# A nanobody against a CsbD-like domain

The target was a CsbD-like domain-containing protein from Acidobacteriota, possibly just one domain of it: MHHDEIKGKVEQGQGKLKQVIGRATADQRLRDEGVADEVAGEAREDVGRAKRKIGEAIEDVGERIKR

The starting binder was a nanobody (VHH): QVQLQESGGGLVQAGGSLRLSCAASGRPFIYISMGWFRQAPGTEREFVAAISVGDDKPYYADSVKGRFTISIDKAKNTVYLQMNSLKPEDTAVYYCAAQVLSEDLGLLDYWGQGTQVTVSS

The two are predicted to dock like this:
Amino acid sequence: MHHDEIKGKVEQGQGKLKQVIGRATADQRLRDEGVADEVAGEAREDVGRAKRKIGEAIEDVGERIKR
Amino acid sequence: QVQLQESGGGLVQAGGSLRLSCAASGRPFIYISMGWFRQAPGTEREFVAAISVGDDKPYYADSVKGRFTISIDKAKNTVYLQMNSLKPEDTAVYYCAAQVLSEDLGLLDYWGQGTQVTVSS
Repeated sequence: MHHDEIKGKVEQGQGKLKQVIGRATADQRLRDEGVADEVAGEAREDVGRAKRKIGEAIEDVGERIKR
Repeated sequence: QVQLQESGGGLVQAGGSLRLSCAASGRPFIYISMGWFRQAPGTEREFVAAISVGDDKPYYADSVKGRFTISIDKAKNTVYLQMNSLKPEDTAVYYCAAQVLSEDLGLLDYWGQGTQVTVSS
């Protein structure tokens, strides 16, 4: 798993935590922060996944050329 | 798989103190958060306190702010809840919870068995 994929998932988890706490304490601002963090984390994960897949494709092509 | 083991509950007089511990064991990829919820008979489970492991940011329910302190020993994957100035309304079963990122399996939540805290008048 790529670094950005891991960071993205961590951000999603932190966002979910804020949403749980915000709901439990009736804190709408914290809930909104949690949603924003979750969305940002999803975007980071998506970018990290794309970077990993691109890197794997480049690596595969390089191995074929060396043959 | 993660297992959570709570300890430190018991009977205490109002105004007293207790310290709860929750040790996490197992082989998760990353611990994201750990915290405490409580449930008194006839009520819904309520949030007490949580800590974000990565940045050590604590969160508290309004009813416990200034009296309870959450902390974490990251080396031991153990979260603590120092409960001071205890009131009879703090009487409940206290549950430890952990949010974990497991390798390739995503975000998982784990719960402990609960430990009874009873605060007498």

The site was mostly helical, running from target Met1 toward Leu30, with residues numbered sequentially along each chain rather than by an antibody scheme. The binder's CDR1 met target Ile6, Gly13 and Leu17, while CDR3 lay against Lys9, Gln12, Gly13 and Lys16. Framework Phe37 and Phe47, with CDR2 Tyr59, covered a largely nonpolar patch of target Val20, Ile21, Ala24, Thr25 and Leu30.

All structures and binding effects here are computed estimates, presumably sensible but never measured. Each mutant was made from and compared with the working design, the best so far.

## I32V + Y59I

The predicted effect of I32V + Y59I was strongly negative. Binder Ile32 had rested on target Gly13, and Tyr59 on Ile21 and Leu30, but the mutant could not be placed reliably. Both replacements are smaller and may have left gaps.

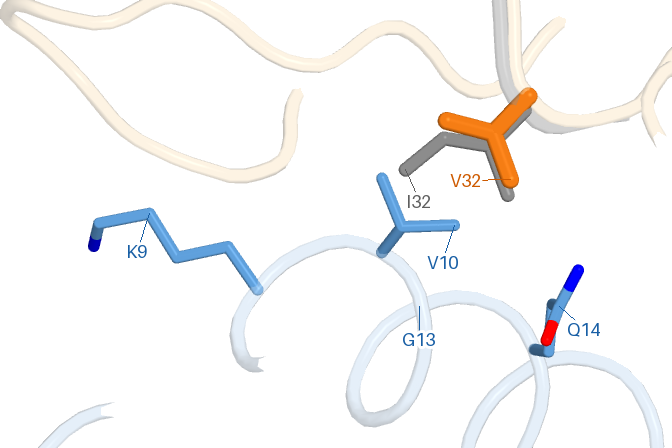
I32V overlaid on the earlier pose near target Val10 and Gly13, with the old side chain gray, the new one orange and target residues blue. Only one of the repeated predictions is pictured each time, with dashes for its possible hydrogen bonds; the discussion ignores those that don't recur across predictions.

## F29L + S33N

F29L + S33N was predicted to be about neutral, and was not kept. Binder Leu29 lost phenylalanine's contact with target Ile6. Asn33 stayed on target Leu17 and hydrogen-bonded to the Gly13 backbone, while binder Gln99 lost its own bond there. The binder also gained packing on Val10 and Leu17 but released Leu30, so gains and losses may have cancelled.

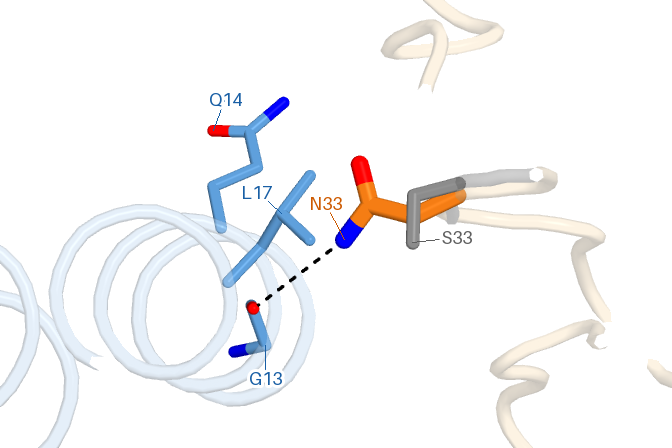
S33N beside target Gly13, Gln14 and Leu17.

## F29Y + S33P

F29Y + S33P had a large negative predicted effect. The original CDR1 residues had touched target Ile6 and Leu17, respectively, and no dependable pose remained. Proline constrains the backbone and removes its amide hydrogen, which may have disturbed the loop, though tyrosine's added hydroxyl could also have contributed.

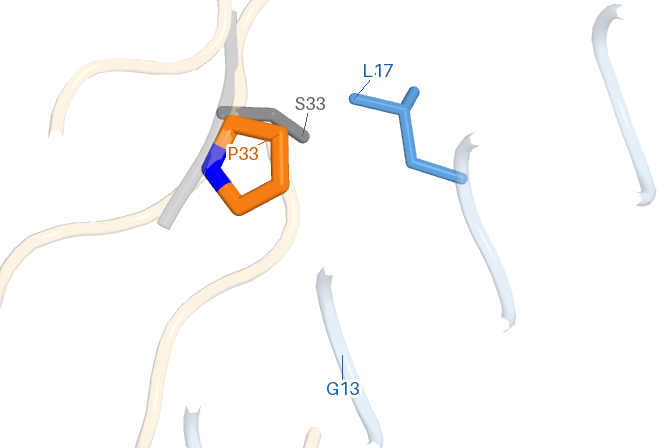
S33P overlaid on the earlier pose near target Gly13 and Leu17.

## Q99N + L101W

For Q99N + L101W, the prediction was sharply negative, with the binding geometry uncertain. In CDR3, Gln99 had hydrogen-bonded to the target Gly13 backbone, and Leu101 had lain against Lys9. Asparagine may have been too short for that bond, or tryptophan too bulky for leucine's space.

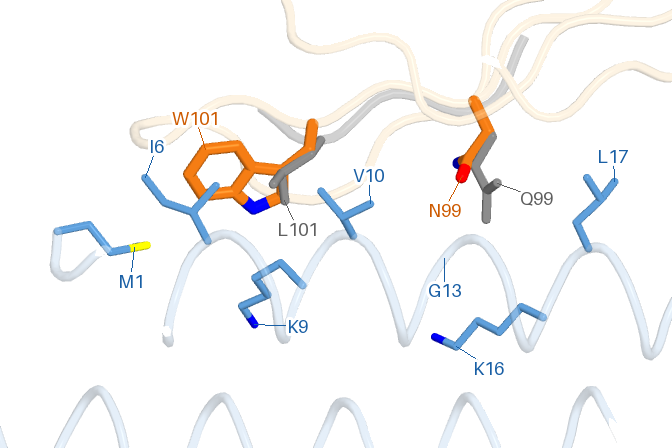
Q99N + L101W with target Lys9, Val10, Gly13 and Leu17.

## A50M + L101D

A50M + L101D also produced a strongly negative predicted effect and no convincing complex. CDR2 Ala50 had only grazed target Leu17 and Ile21, and methionine may have overfilled the gap. Aspartate might seem a natural partner for target Lys9, but it gave up the nonpolar surface that binder Leu101 had offered that residue.

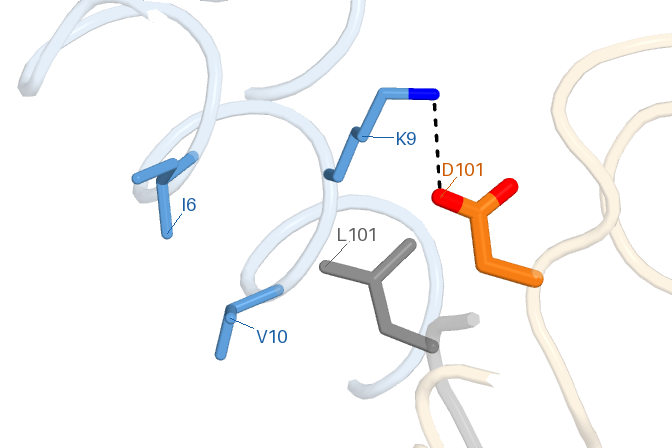
L101D near target Ile6, Lys9 and Val10.

## I32P + D104G

The predicted effect of I32P + D104G was negative by a wide margin, and the pose was unresolved. CDR3 Asp104 had made no lasting target contact, whereas binder Ile32 had covered target Gly13. Losing that cover is one plausible cause, although both proline and glycine can alter loop shape.

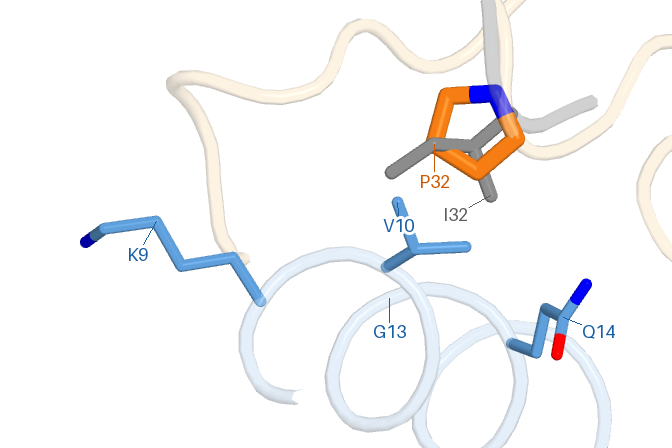
I32P near target Lys9, Val10, Gly13 and Gln14.

## Y59D + L107F

With Y59D + L107F, the predicted effect was heavily negative, leaving no trustworthy pose. Aspartate put a short, charged group where binder Tyr59 had covered target Ile21 and Leu30, presumably a poor match. Phenylalanine's rigid ring may also have fitted less well than CDR3 Leu107 among target Gln12, Gly13 and Lys16.

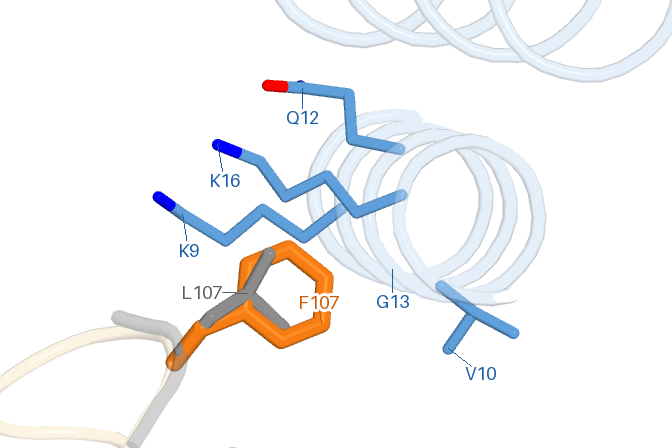
L107F overlaid on the earlier pose near target Gln12, Gly13 and Lys16.

## I30W + L101Y

I30W + L101Y had a negative predicted effect, though a less severe one. CDR1 Ile30 had brushed target Ile6 and Val10, close to where binder Leu101 met Lys9. Two aromatic rings may have crowded this stretch of helix, but the mutant's placement was too uncertain to tell.

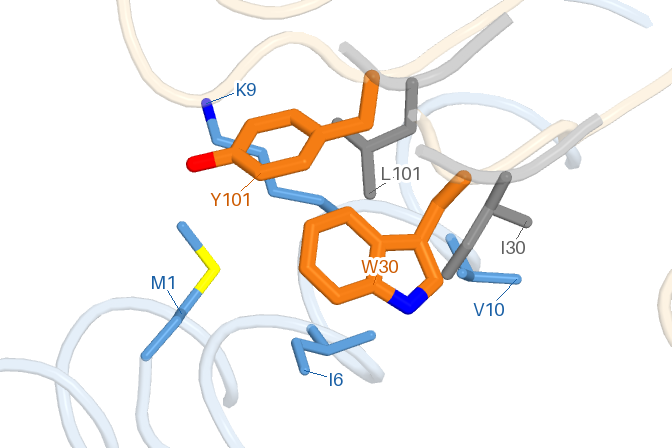
I30W + L101Y near target Ile6, Lys9 and Val10.

## Y59D + L101K

A large negative effect was predicted for Y59D + L101K, again without a reliable pose. Binder position 59 lost the ring that had covered target Ile21 and Leu30, and position 101 brought a positive charge toward target Lys9. Either poor packing or repulsion could have been responsible.

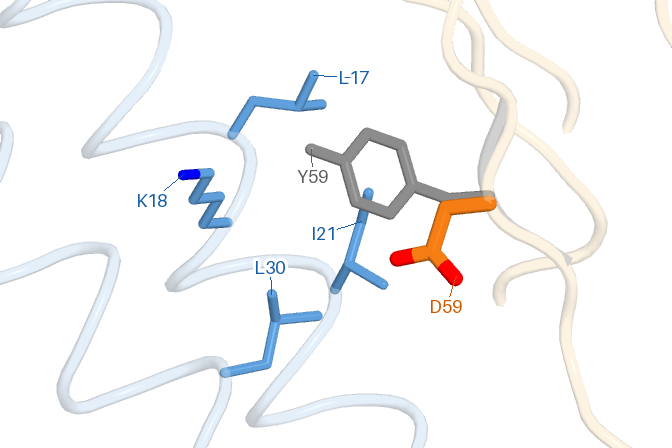
Y59D overlaid on the earlier pose near target Leu17, Lys18, Ile21 and Leu30.

## L105F + L107I

The predicted effect of L105F + L107I was positive, and this mutant became the working design. CDR3 Leu105 had lacked a consistent partner, but phenylalanine reached target Met1. Ile107 met target Lys9 and Gln12, where leucine had met Gln12, Gly13 and Lys16, and binder Ile30 settled against Val10. Wider coverage of the target's N-terminal end probably helped, though neither edit was tested alone.

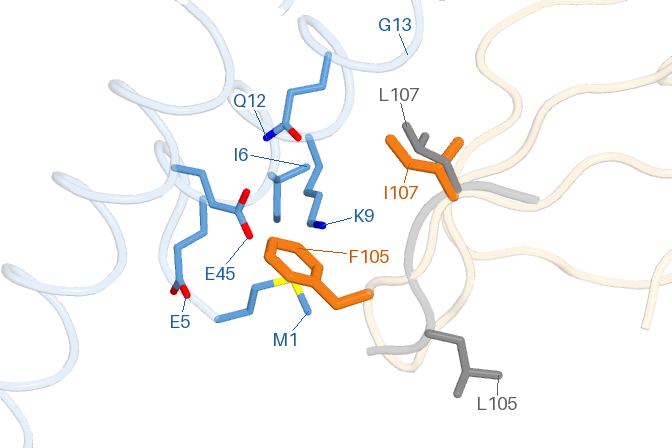
L105F + L107I with target Met1, Ile6, Lys9 and Gln12.

## I30M + L101D

I30M + L101D gave a strongly negative predicted effect, and no clear binding mode emerged. Binder Ile30 and Leu101 had packed against target Val10 and Lys9, respectively. This second setback involving Asp101 suggested that an opposite charge could not replace nonpolar packing, although the flexible Met30 may have shared the blame.

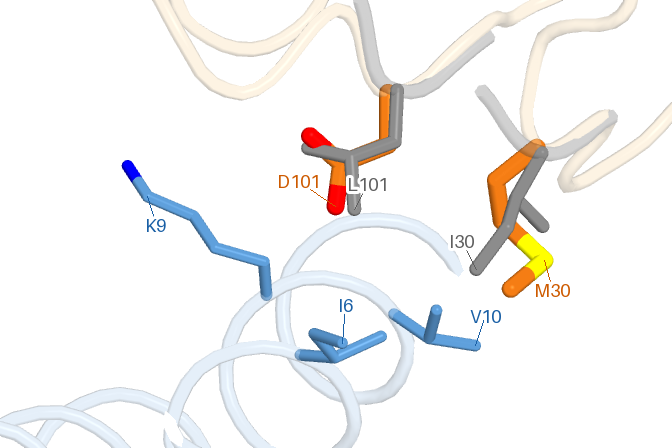
I30M + L101D overlaid on the earlier pose near target Ile6, Lys9 and Val10.

## S52I + Y59R

For S52I + Y59R, the predicted effect was steeply negative and the pose doubtful. CDR2 Ser52 had scarcely reached target Gln14, a polar neighbour for the incoming isoleucine. Arginine replaced the binder ring on target Ile21 and Leu30 with a flexible chain, whose positive charge may have been unwelcome near target Lys18.

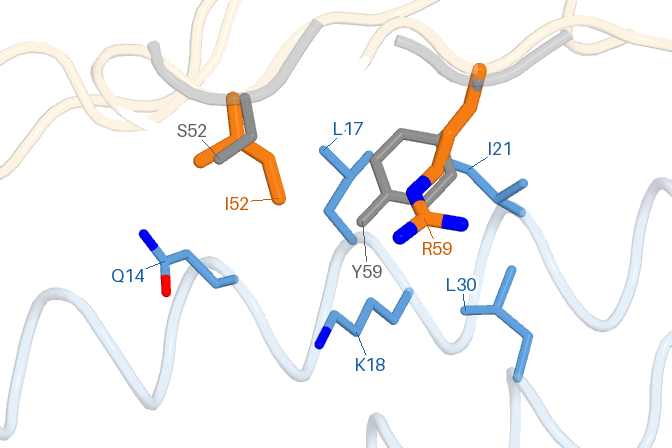
S52I + Y59R with target Gln14, Lys18, Ile21 and Leu30.

## S52E + S102G

S52E + S102G had a positive predicted effect and was carried forward. The longer binder Glu52 packed against target Gln14, which serine had only skimmed. Binder Tyr59 gained target Lys18, while Ser33 eased off Leu17. Glutamate's reach, and perhaps its charge near Lys18, may have helped. CDR3 position 102 had no regular target contact before or after, but glycine could have acted through loop shape.

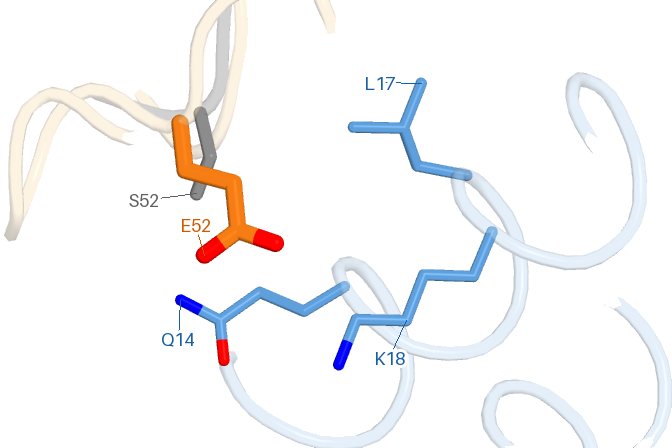
S52E beside target Gln14, Leu17 and Lys18.

## I32E + Q99Y

The prediction for I32E + Q99Y was strongly negative, with no credible placement. Binder Ile32 now lay on target Val10 and Gly13, and Gln99 still hydrogen-bonded to the Gly13 backbone. Glycine lets a partner approach the helix closely, so a buried charge or a bulky ring could be costly there.

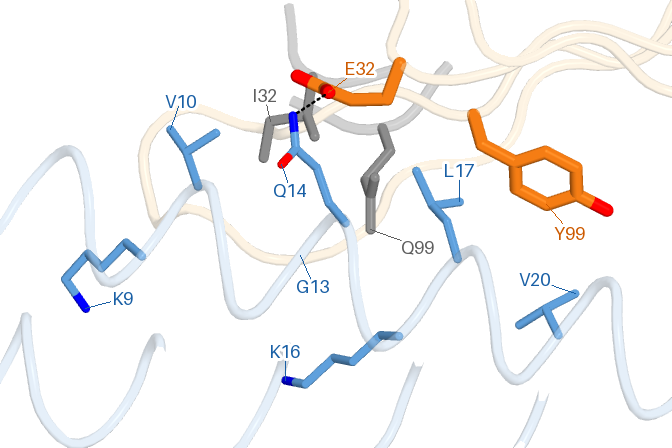
I32E + Q99Y with target Val10, Gly13, Lys16 and Leu17.

## S33D + I107V

S33D + I107V brought a large negative predicted effect. Binder Asp33 pressed against target Leu17, which serine had been touching only lightly, perhaps burying a charge. Binder Ile107 had been resting on target Gln12 and Gly13, whereas valine, one carbon smaller, merely grazed Lys9 and Gly13. Both changes plausibly worsened the fit.

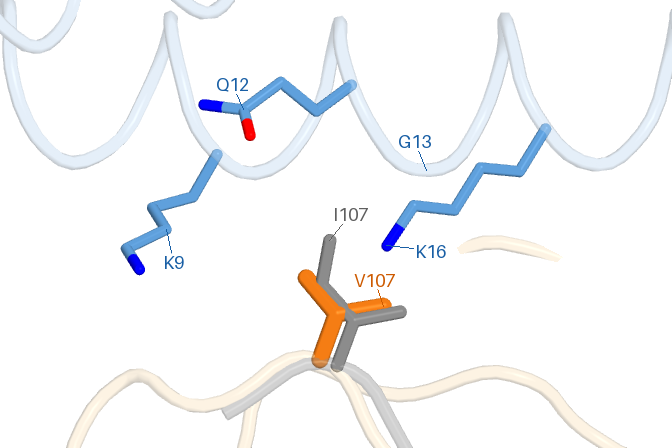
I107V near target Lys9, Gln12, Gly13 and Lys16.

## L101I + G106S

The predicted effect was positive for L101I + G106S, which became the working design. Binder Ile101 kept leucine's contact with target Lys9 and added Val10, while binder Phe105 spread onto Glu5, Ile6 and Lys9. Isoleucine retains leucine's size and nonpolar character, and its different branching may have fitted better. CDR3 position 106 remained without a stable partner, although serine might have steadied the loop.

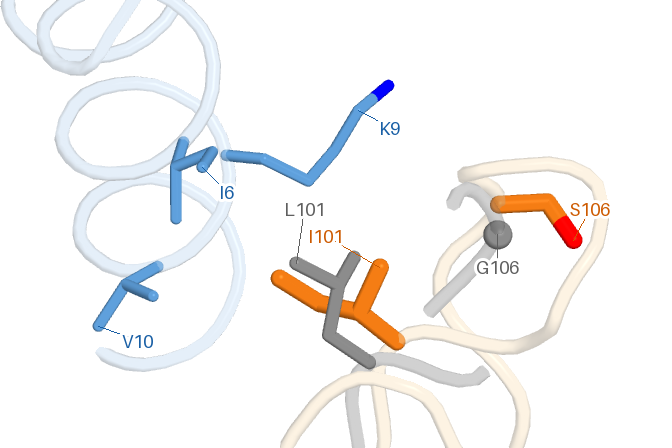
L101I + G106S near target Ile6, Lys9 and Val10.

## F105Q + I107W

F105Q + I107W was strongly negative in its predicted effect. Binder Gln105 kept target Met1 and a backbone hydrogen bond to Lys9, but lost the ring's packing on Glu5, Ile6 and Lys9. Trp107 retained isoleucine's contacts, by then Lys9, Gln12 and Lys16, and hydrogen-bonded to the Lys9 backbone. However, the pose shifted and binder Phe37 left target Val20. The lost packing apparently outweighed the new bond.

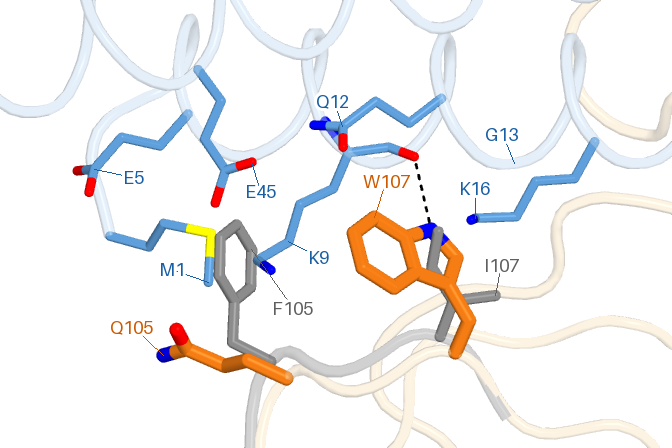
F105Q + I107W with target Met1, Glu5, Lys9, Gln12 and Lys16.

## S33N + F105W

S33N + F105W had a negative predicted effect. Binder Trp105 preserved phenylalanine's contacts and added a hydrogen bond to target Glu45. Asn33 packed on target Leu17 and bonded to the Gly13 backbone, and the binder gained further packing on Val10 and Leu17. Yet binder Ile101 lost target Val10, and Ile107 lost Lys16. Those losses may have mattered, but the contacts did not fully explain the result.

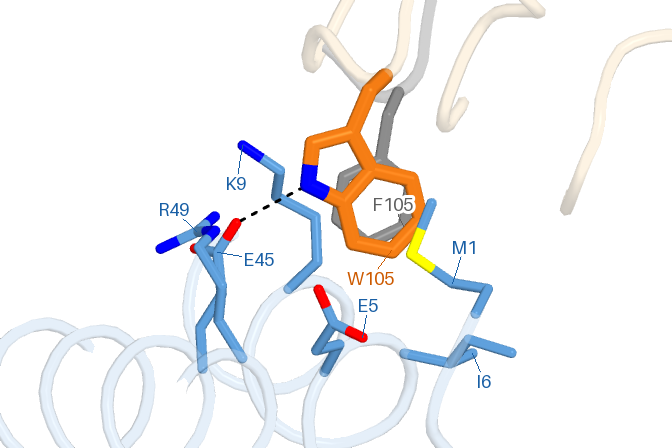
F105W with target Met1, Glu5, Ile6, Lys9 and Glu45.

## What the target wants from a binder

The best design carried S52E + L101I + S102G + L105F + G106S + L107I, and was predicted to be far better than the start, with a confidently modelled interface: QVQLQESGGGLVQAGGSLRLSCAASGRPFIYISMGWFRQAPGTEREFVAAIEVGDDKPYYADSVKGRFTISIDKAKNTVYLQMNSLKPEDTAVYYCAAQVIGEDFSILDYWGQGTQVTVSS

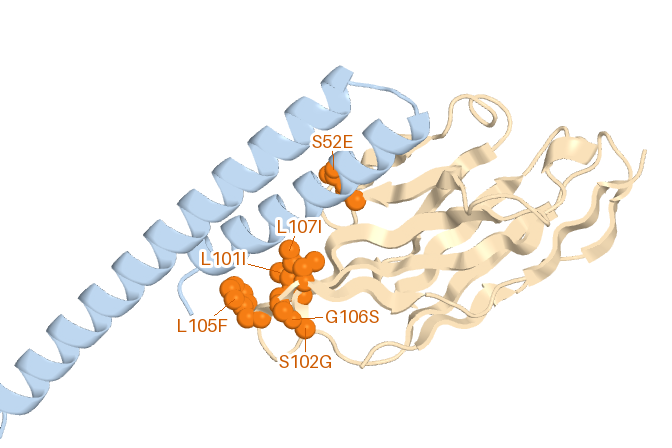
The final complex, with the target pale blue, the binder pale orange and side chains that differ from the start as orange spheres.

The predictions favored nonpolar cover along the target helix, although the paired edits leave individual contributions uncertain. In CDR3, that meant Phe105 over target Met1, Glu5, Ile6 and Lys9, with medium-sized aliphatic residues nearby: Ile101 on Lys9 and Val10, and Ile107 on Lys9, Gln12 and Lys16. In CDR1, Phe29, Ile30 and Ile32 covered target Ile6, Val10 and Gly13. Further along, the aromatic binder residues Phe37, Phe47 and Tyr59 covered target Val20, Ile21, Ala24 and Leu30, with Tyr59 also touching Lys18.

The favored polar residues were binder Gln99, bonded to the target Gly13 backbone, and Glu52 against Gln14. Binder Lys57 remained near the like charge of target Lys18, an untested possible liability.

The predictions disfavored mutants with charges at binder positions 32, 33, 59 or 101, proline at 32 or 33, aromatic rings at 101 or 107, or smaller side chains at 32, 59, 99 or 107. Extra hydrogen bonds brought no predicted gain when established packing was lost.